An arginine on a surface loop of a bacterial protein-tyrosine phosphatase was the most distinctive residue of the target site, which also presented tyrosines, a tryptophan, a second arginine and an acidic loop. A helical minibinder of 68 residues was varied against this surface. All structures and binding effects described here were predicted computationally, and none was measured.

Target sequence: MNIIFVCYGNICRSTMAEFMMKHYVKKRGLEELYHIESAGTSRENLGDDTYYRAQQTLREHNIPYQKRRARQINQQDYEFFDYILCMDDNNLYTLKYMFNGDSFKKCHKIMSFSGSADDVADPWYTRNFEKTFEDLELGINAFLDKMEESGAHKN

Starting binder: DELEEMLREFDEILDLLREHPGFPEFVRLFRRAYRAFQGGNYREARRIFRQFARRIREFRKALREEAQ

Structure prediction before any mutation:
Amino acid sequence: MNIIFVCYGNICRSTMAEFMMKHYVKKRGLEELYHIESAGTSRENLGDDTYYRAQQTLREHNIPYQKRRARQINQQDYEFFDYILCMDDNNLYTLKYMFNGDSFKKCHKIMSFSGSADDVADPWYTRNFEKTFEDLELGINAFLDKMEESGAHKN
Amino acid sequence: DELEEMLREFDEILDLLREHPGFPEFVRLFRRAYRAFQGGNYREARRIFRQFARRIREFRKALREEAQ
């Protein structure tokens, strides 16, 4: 199953989600079933590594992470990934614009899998990276639980 | 280096400014400085950090005057 996390800049929320989900699938014994990446809707931070406070939060929660470079999502990504998991309504609107209305219905807010219409708020403005972590943890695990309920993890 | 330390210091100051009426503008200034720093435009990053520092000094002066 091919998963890409998306936020605006690909330096905070989507990068944290990528590393967190990689860790959670490994802990569940599902690592071989998932291909996980992240990208941004914009080119604003192109080539930048994960923001240092996002890295700090991952370390505090014992989530492994690596150097990587921010990139913008493109049409090839839309065709390749099964799920495009974004953070907020602005991301979702932009993705639908970029991909001709998302006719294959690949784009979802990550919190929607927990039954919530809420955004994962931008920690640039909230200054609360712990809350961002908690929201992502809830949404990612809800996603994985739904995939298990649907039989996607059978092998 | 000096700019990297300033970036960390101002990030911490932003955490303290969440209730300041100008908080969104402080966030925008910091975001511009961060992008300039990451893009290697150190002259621009330094200029914006100086603007940020001036705004902080004005805020702290206003708080002291209200407390008296």
């Amino acid at each position: 199953m091919n998963i890409i996390f998306v936020c605006y800049g690909n330096i905070c929320r989507s990068t944290m989600a990528e590393f967190m989900m990689k860790h959670y699938v490994k802990k569940r014994g599902l690592e071989e079933l998932y291909h996980i990446e992240s990208a941004g809707t914009s080119r604003e931070n192109l080539g930048d590594d994960t923001y240092y406070r996002a890295q700090q939060t991952l370390r505090e929660h014992n989530i492994p992470y690596q150097k990587r470079r921010a990139r913008q999502i493109n049409q090839q990504d839309y065709e390749f990934f099964d799920y495009i998991l974004c953070m907020d309504d602005n991301n979702l609107y932009t993705l639908k614009y970029m991909f001709n209305g998302d006719s294959f219905k690949k784009c979802h807010k990550i919190m929607s899998f927990s039954g919530s219409a809420d955004d994962v708020a931008d920690p640039w403005y909230t200054r609360n990276f712990e809350k961002t972590f908690e929201d992502l943890e809830l949404g990612i695990n809800a996603f994985l639980d739904k995939m298990e309920e649907s039989g996607a993890h059978k092998n | 280096d000096e700019l990297e330390e300033m970036l960390r210091e101002f990030d911490e100051i932003l955490d303290l400014l969440r209730e300041h009426p100008g908080f969104p503008e402080f966030v925008r200034l910091f975001r511009r400085a961060y992008r300039a720093f990451q893009g290697g435009n150190y002259r621009e990053a330094r200029r914006i950090f100086r603007q940020f520092a001036r705004r902080i000094r004005e805020f702290r002066k206003a708080l002291r005057e209200e407390a008296q």

The binder's first helix faced that loop arginine, Arg127, along with the target's Tyr51, Tyr52 and Arg53. Its second helix crossed the target's Trp124 and Tyr125 and reached Glu44 and Asp48. Each mutant was compared with the baseline, the best design up to that point.

## Mutant 1

Binder aspartate 11 was changed to tyrosine and phenylalanine 23 to leucine. The aspartate had hydrogen-bonded to target Tyr51 and Tyr52 and formed salt bridges with Arg53 and Arg127; the phenylalanine had rested against Tyr125 and Arg127. The mutant was inferior by the score and was discarded. It could not be placed reliably on the target, perhaps because a bulky neutral ring cannot pair with the arginines as a carboxylate does.

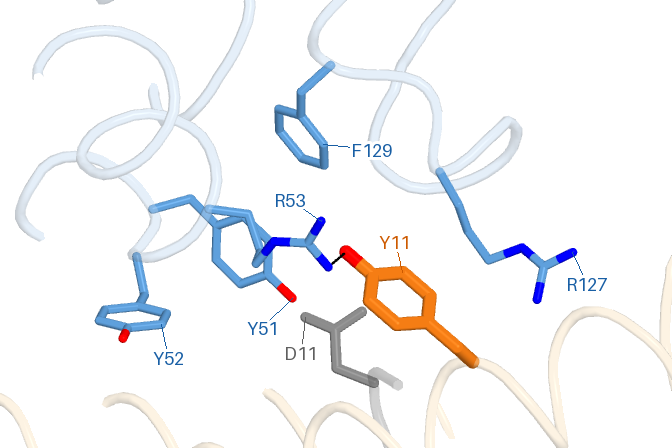
Aspartate 11 to tyrosine, with the old side chain gray, the new one orange, and target residues including Tyr51, Tyr52, Arg53 and Arg127 blue. Here and below, any dashes link polar atoms that lie close in one sampled model; some don't hold up in repeat predictions, and the text doesn't count them.

## Mutant 2

Phenylalanine 23 to leucine was next paired with arginine 31 to lysine; that arginine had bridged to target Glu44 and leaned on Trp124. A predicted gain made this the baseline. Both new residues kept their predecessors' partners. Binder Val27 gained contact with target Trp124 as Tyr34 lost it, Phe30 reached Tyr51, and Arg18 hydrogen-bonded to the Arg127 backbone. The helices may have settled more favorably, though this mutant could not separate the substitutions.

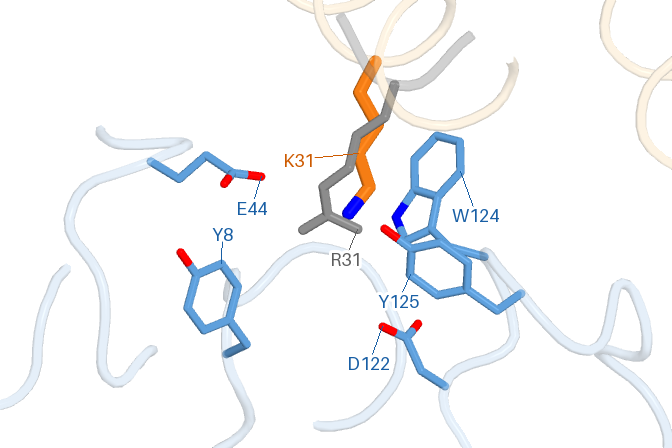
Arginine 31 to lysine, near target Glu44 and Trp124.

## Mutant 3

In the second helix, glutamine 38, which grazed target Asp48, became asparagine, and glycine 39, which had no steady partner, became arginine. The pair was superior by the score and was kept. Asn38 still only brushed Asp48, whereas Arg39 formed a salt bridge with it, a plausible but unisolated source of the gain.

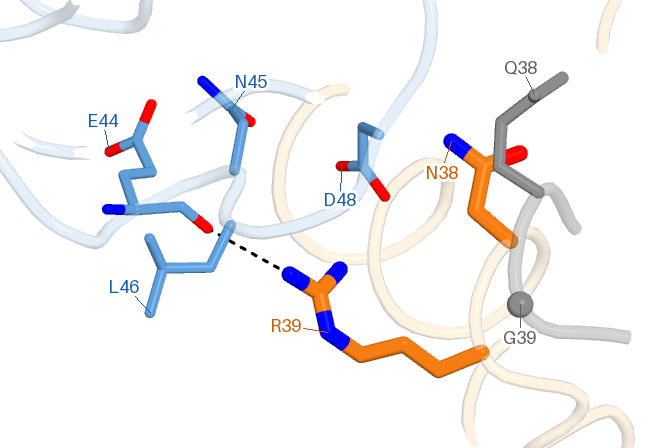
Glutamine 38 to asparagine and glycine 39 to arginine, beside target Glu44, Leu46 and Asp48.

## Mutant 4

Leucine 7, in light contact with target Tyr52 from the first helix, was changed to isoleucine. The substitution brought a predicted gain and was carried forward. Isoleucine touched Tyr52 just as lightly, so the contacts did not explain the result.

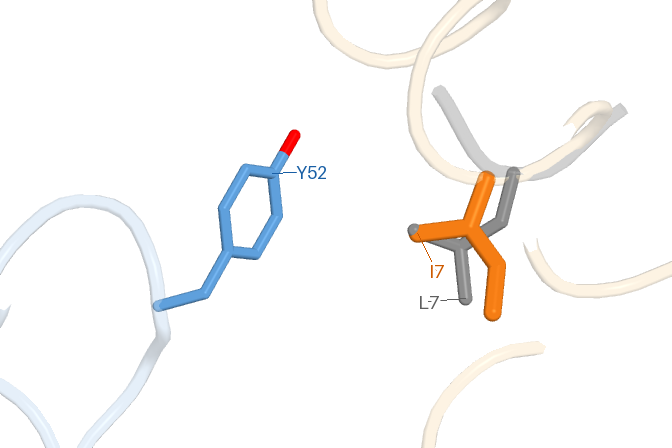
Leucine 7 to isoleucine, beside target Tyr52.

## Mutant 5

Aspartate 11 to glutamate lengthened the acid between the target's arginines, while tyrosine 34 to threonine removed a ring lying against target Tyr51. The predicted loss was large, and the baseline stood. No dependable binding arrangement emerged. Since charge was preserved, altered reach, lost aromatic packing or both were probably responsible.

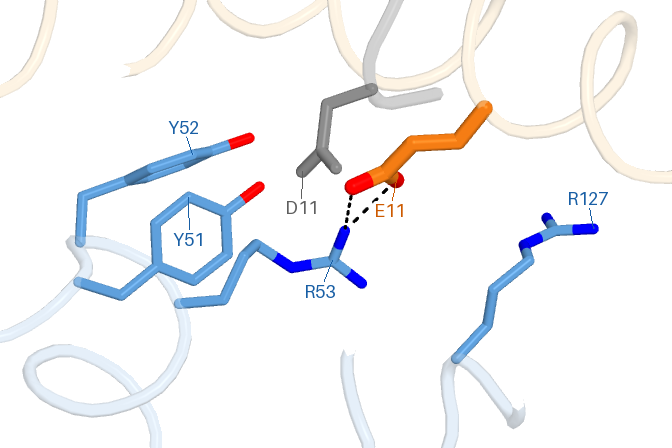
Aspartate 11 to glutamate, among target Tyr51, Tyr52, Arg53 and Arg127.

## Mutant 6

Asparagine 38, by now hydrogen-bonded to target Asp48, was returned to glutamine. Far inferior by the score, this mutant was dropped. Glutamine only skimmed target Asp48, Asp49 and Thr50; binder Tyr34 gained a hydrogen bond to the Tyr52 backbone, but Arg18 lost its bond to Arg127. The longer amide apparently fitted Asp48 less well.

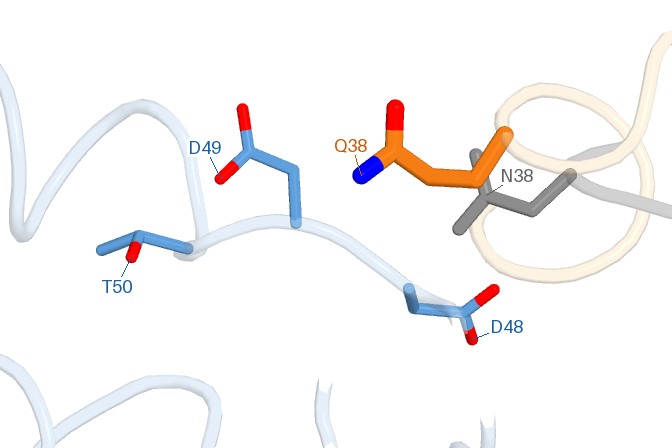
Asparagine 38 to glutamine, near target Asp48, Asp49 and Thr50.

## Mutant 7

Phenylalanine 30, seated against target Tyr51 and Trp124, was enlarged to tryptophan. A large predicted loss ruled it out. The indole kept Trp124 but left Tyr51, and binder Lys31 lost its salt bridge to Glu44, suggesting that the ring was too big for this space.

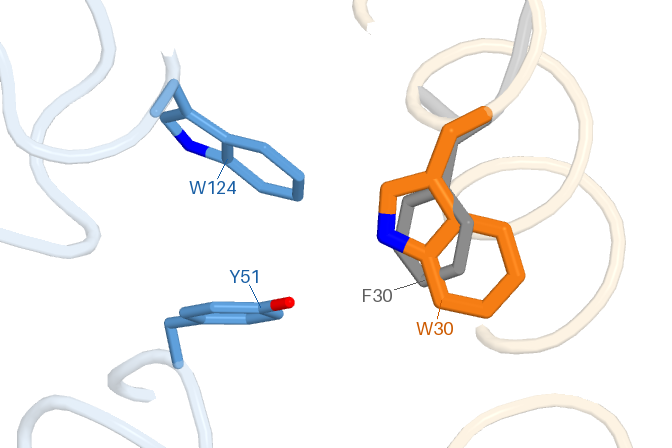
Phenylalanine 30 to tryptophan, with target Tyr51 and Trp124.

## Mutant 8

Leucine 14 was changed to tyrosine and leucine 23 to threonine. Both had lain against target Arg127, the latter also against Tyr125. The mutant proved far inferior by the score and was set aside. Its position on the target was uncertain; either substitution may have disturbed the nonpolar cover around the arginine's stem.

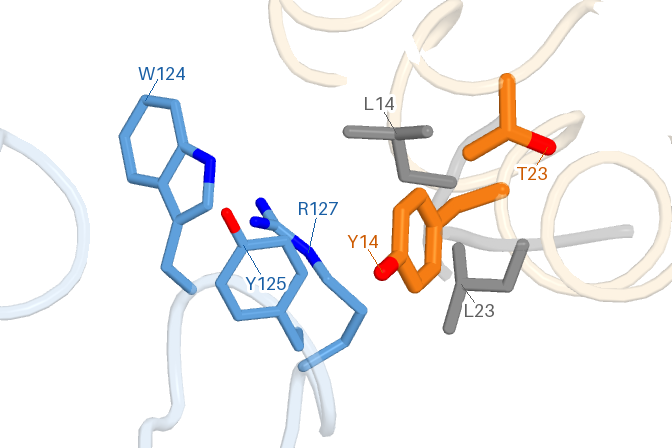
Leucine 14 to tyrosine and leucine 23 to threonine, near target Trp124, Tyr125 and Arg127.

## Mutant 9

Leucine 23, touching target Tyr125 and Arg127, was reverted to phenylalanine on its own. The result was a predicted loss, so leucine stayed. The ring kept both partners, but binder Pro24 left Tyr125 and Arg18 lost its bond to the Arg127 backbone. The smaller leucine probably let its neighbors approach more closely.

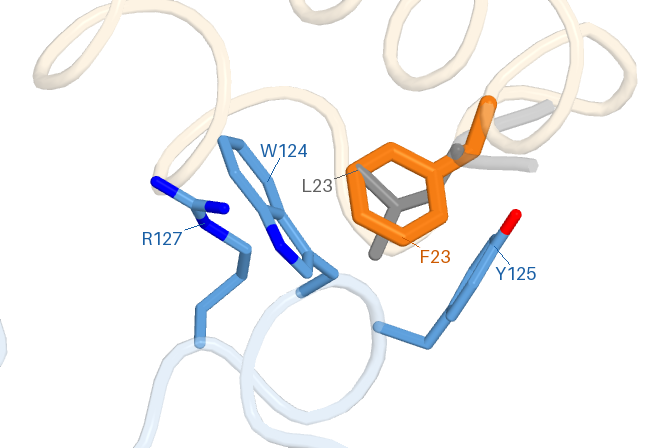
Leucine 23 to phenylalanine, beside target Tyr125 and Arg127.

## Mutant 10

Phenylalanine 30 to tryptophan, at target Tyr51 and Trp124, was combined with arginine 39 to lysine. The arginine had bridged to Asp48 and hydrogen-bonded to the backbone of target Glu44 and Leu46. Neither was kept, as the predicted loss was large. Trp30 touched Trp124 and traded packing on Tyr51 for a hydrogen bond, and binder Asp11 gained a backbone bond with Arg127, but Lys39 found no lasting partner. The new bonds apparently could not repay the lost contacts.

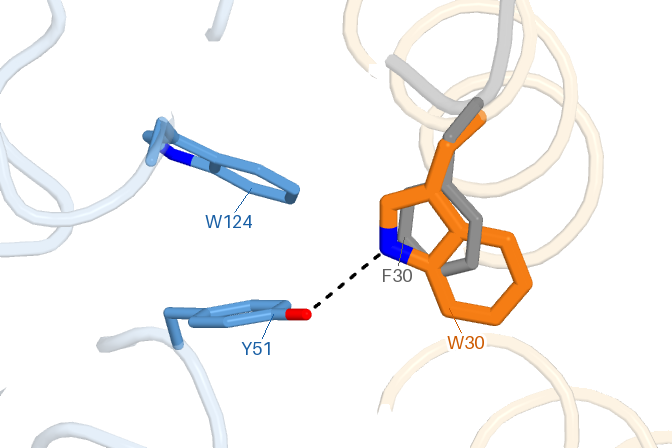
Phenylalanine 30 to tryptophan, beside target Tyr51 and Trp124.

## Mutant 11

Arginine 18, a loop residue bonded to the target's Arg127 backbone, became leucine, and asparagine 38, bonded to Asp48, became histidine. By the score, the pair was far inferior and was rejected. Leu18 shifted to target Thr126, His38 made no consistent contact, and binder Asp11 no longer packed against Arg53. Losing polar attachments at both ends of the site was the likely cost.

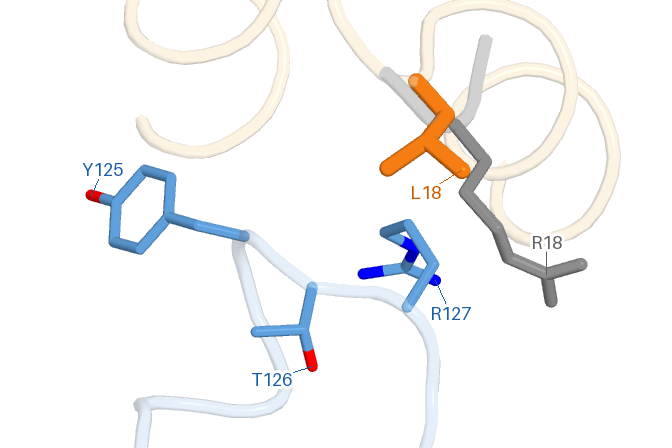
Arginine 18 to leucine, near target Tyr125, Thr126 and Arg127.

## Mutant 12

Aspartate 11, the partner of target Tyr51, Tyr52, Arg53 and Arg127, was changed to tyrosine alone. A large predicted loss left the baseline unchanged. No reliable complex was obtained, so this substitution sufficed to unsettle the modelled interface, probably through added bulk as well as lost charge.

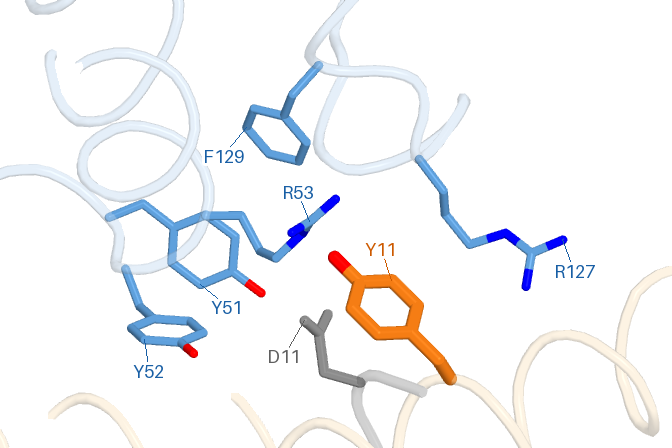
Aspartate 11 to tyrosine, among target Tyr51, Tyr52, Arg53, Arg127 and Phe129.

## Mutant 13

Phenylalanine 37, a second-helix residue without steady target contact, was changed to tyrosine. Superior by the score, it became the baseline. The tyrosine likewise stayed off the target, although binder Asp11 gained a backbone hydrogen bond with Arg127. Any benefit was presumably indirect.

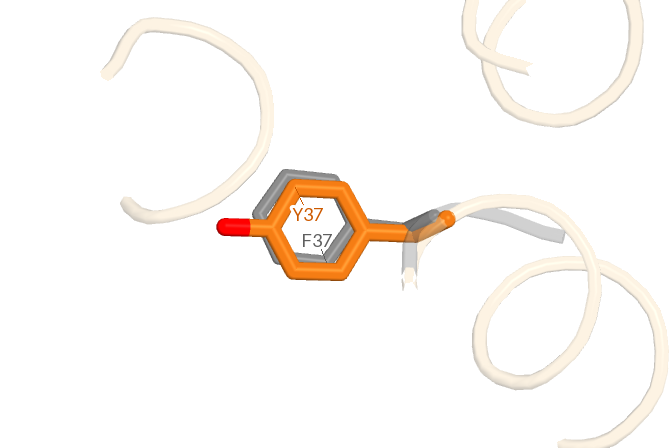
Phenylalanine 37 to tyrosine, with no target residue near enough to be drawn.

## Mutant 14

Arginine 18, which now simply rested on target Arg127, was changed to aspartate. This gave a predicted loss and was not adopted. Aspartate still touched Arg127 but formed no salt bridge despite its opposite charge, and the contacts left the loss unexplained.

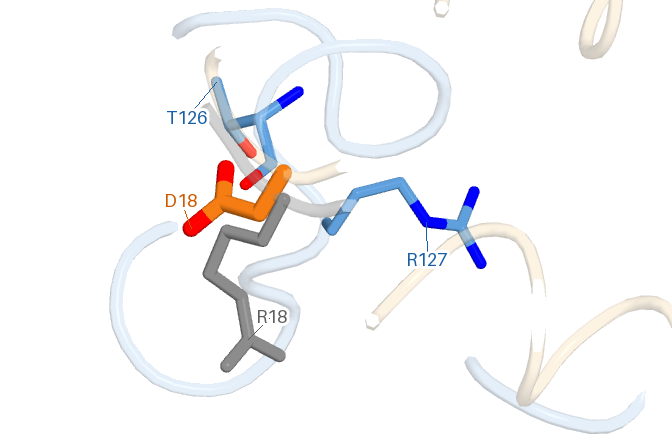
Arginine 18 to aspartate, beside target Thr126 and Arg127.

## Mutant 15

Aspartate 11 to isoleucine removed the acid pairing with target Arg53 and Arg127, and lysine 31 to asparagine removed the base meeting Glu44 and Trp124. The mutant was discarded after a large predicted loss. It had no trustworthy placement, plausibly because both helices had given up salt bridges.

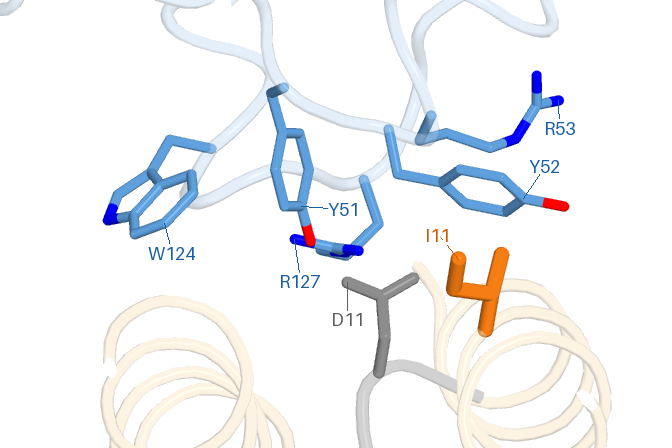
Aspartate 11 to isoleucine, among target Tyr51, Tyr52, Arg53 and Arg127.

## Mutant 16

Aspartate 11, still held by the target's tyrosines and arginines, was shortened to serine. It was inferior by the score, and aspartate remained. Serine hydrogen-bonded to target Tyr52, Arg53 and Arg127 but lost Tyr51 and the salt bridges. A small polar group seemed to fit without replacing the charge.

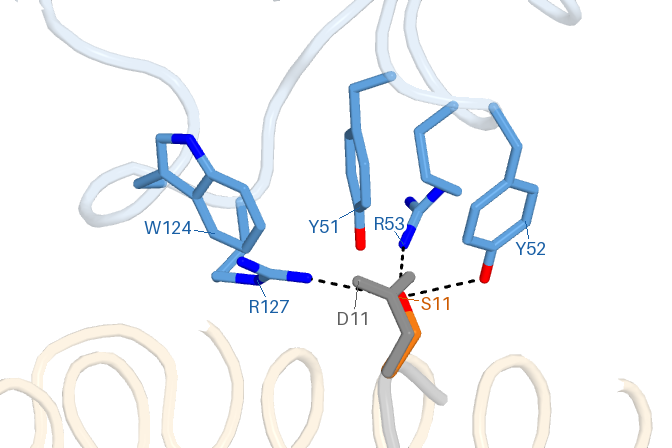
Aspartate 11 to serine, near target Tyr51, Tyr52, Arg53 and Arg127.

## Mutant 17

Asparagine 38, hydrogen-bonded to target Asp48, was again changed to glutamine, now alongside binder Tyr37. A predicted loss followed, and asparagine was retained. Glutamine merely brushed Asp48 and Asp49; binder Tyr34 gained contact with Tyr52, while Asp11 lost its backbone bond with Arg127. Side-chain length again seemed to matter.

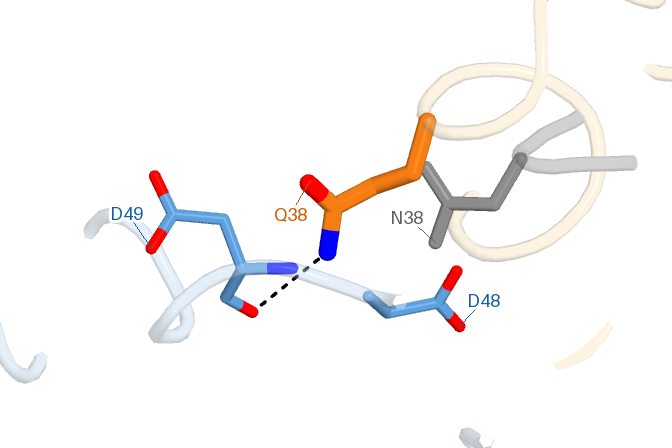
Asparagine 38 to glutamine, beside target Asp48 and Asp49.

## The best design and the target's preferences

Mutant 13 was the best design, far superior to the start by the score and with a confidently predicted interface. It carried Ile7, Leu23, Lys31, Tyr37, Asn38 and Arg39.

Final binder: DELEEMIREFDEILDLLREHPGLPEFVRLFKRAYRAYNRGNYREARRIFRQFARRIREFRKALREEAQ

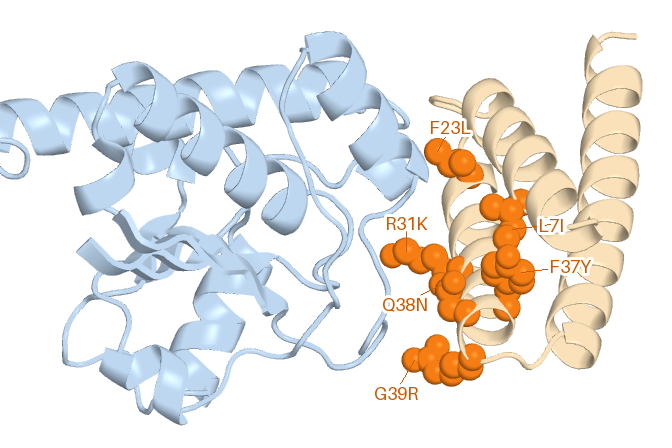
The final complex, with the target pale blue, the binder pale orange and side chains that differ from the start as orange spheres.

Above all, the predictions favored aspartate at binder position 11, where a short acid engaged target Tyr51 and Tyr52 and, with binder Asp15, paired with Arg53 and Arg127. Around it they favored nonpolar packing of moderate size: binder Leu14 and Leu23 against target Arg127, Val27 over Trp124 and Tyr125, Phe30 against Tyr51 and Trp124, Tyr34 on Tyr51, and Ile7 at Tyr52. The target's acidic loop was best met by basic residues at binder positions 31, 35 and 39 and a short amide at 38, although the basic residues were never varied singly. Arginine at 18 and tyrosine at 37 were preferred for less evident reasons. The predictions argued against a neutral or bulky residue at 11, aspartate at 18, phenylalanine at 23, tryptophan at 30 and glutamine at 38.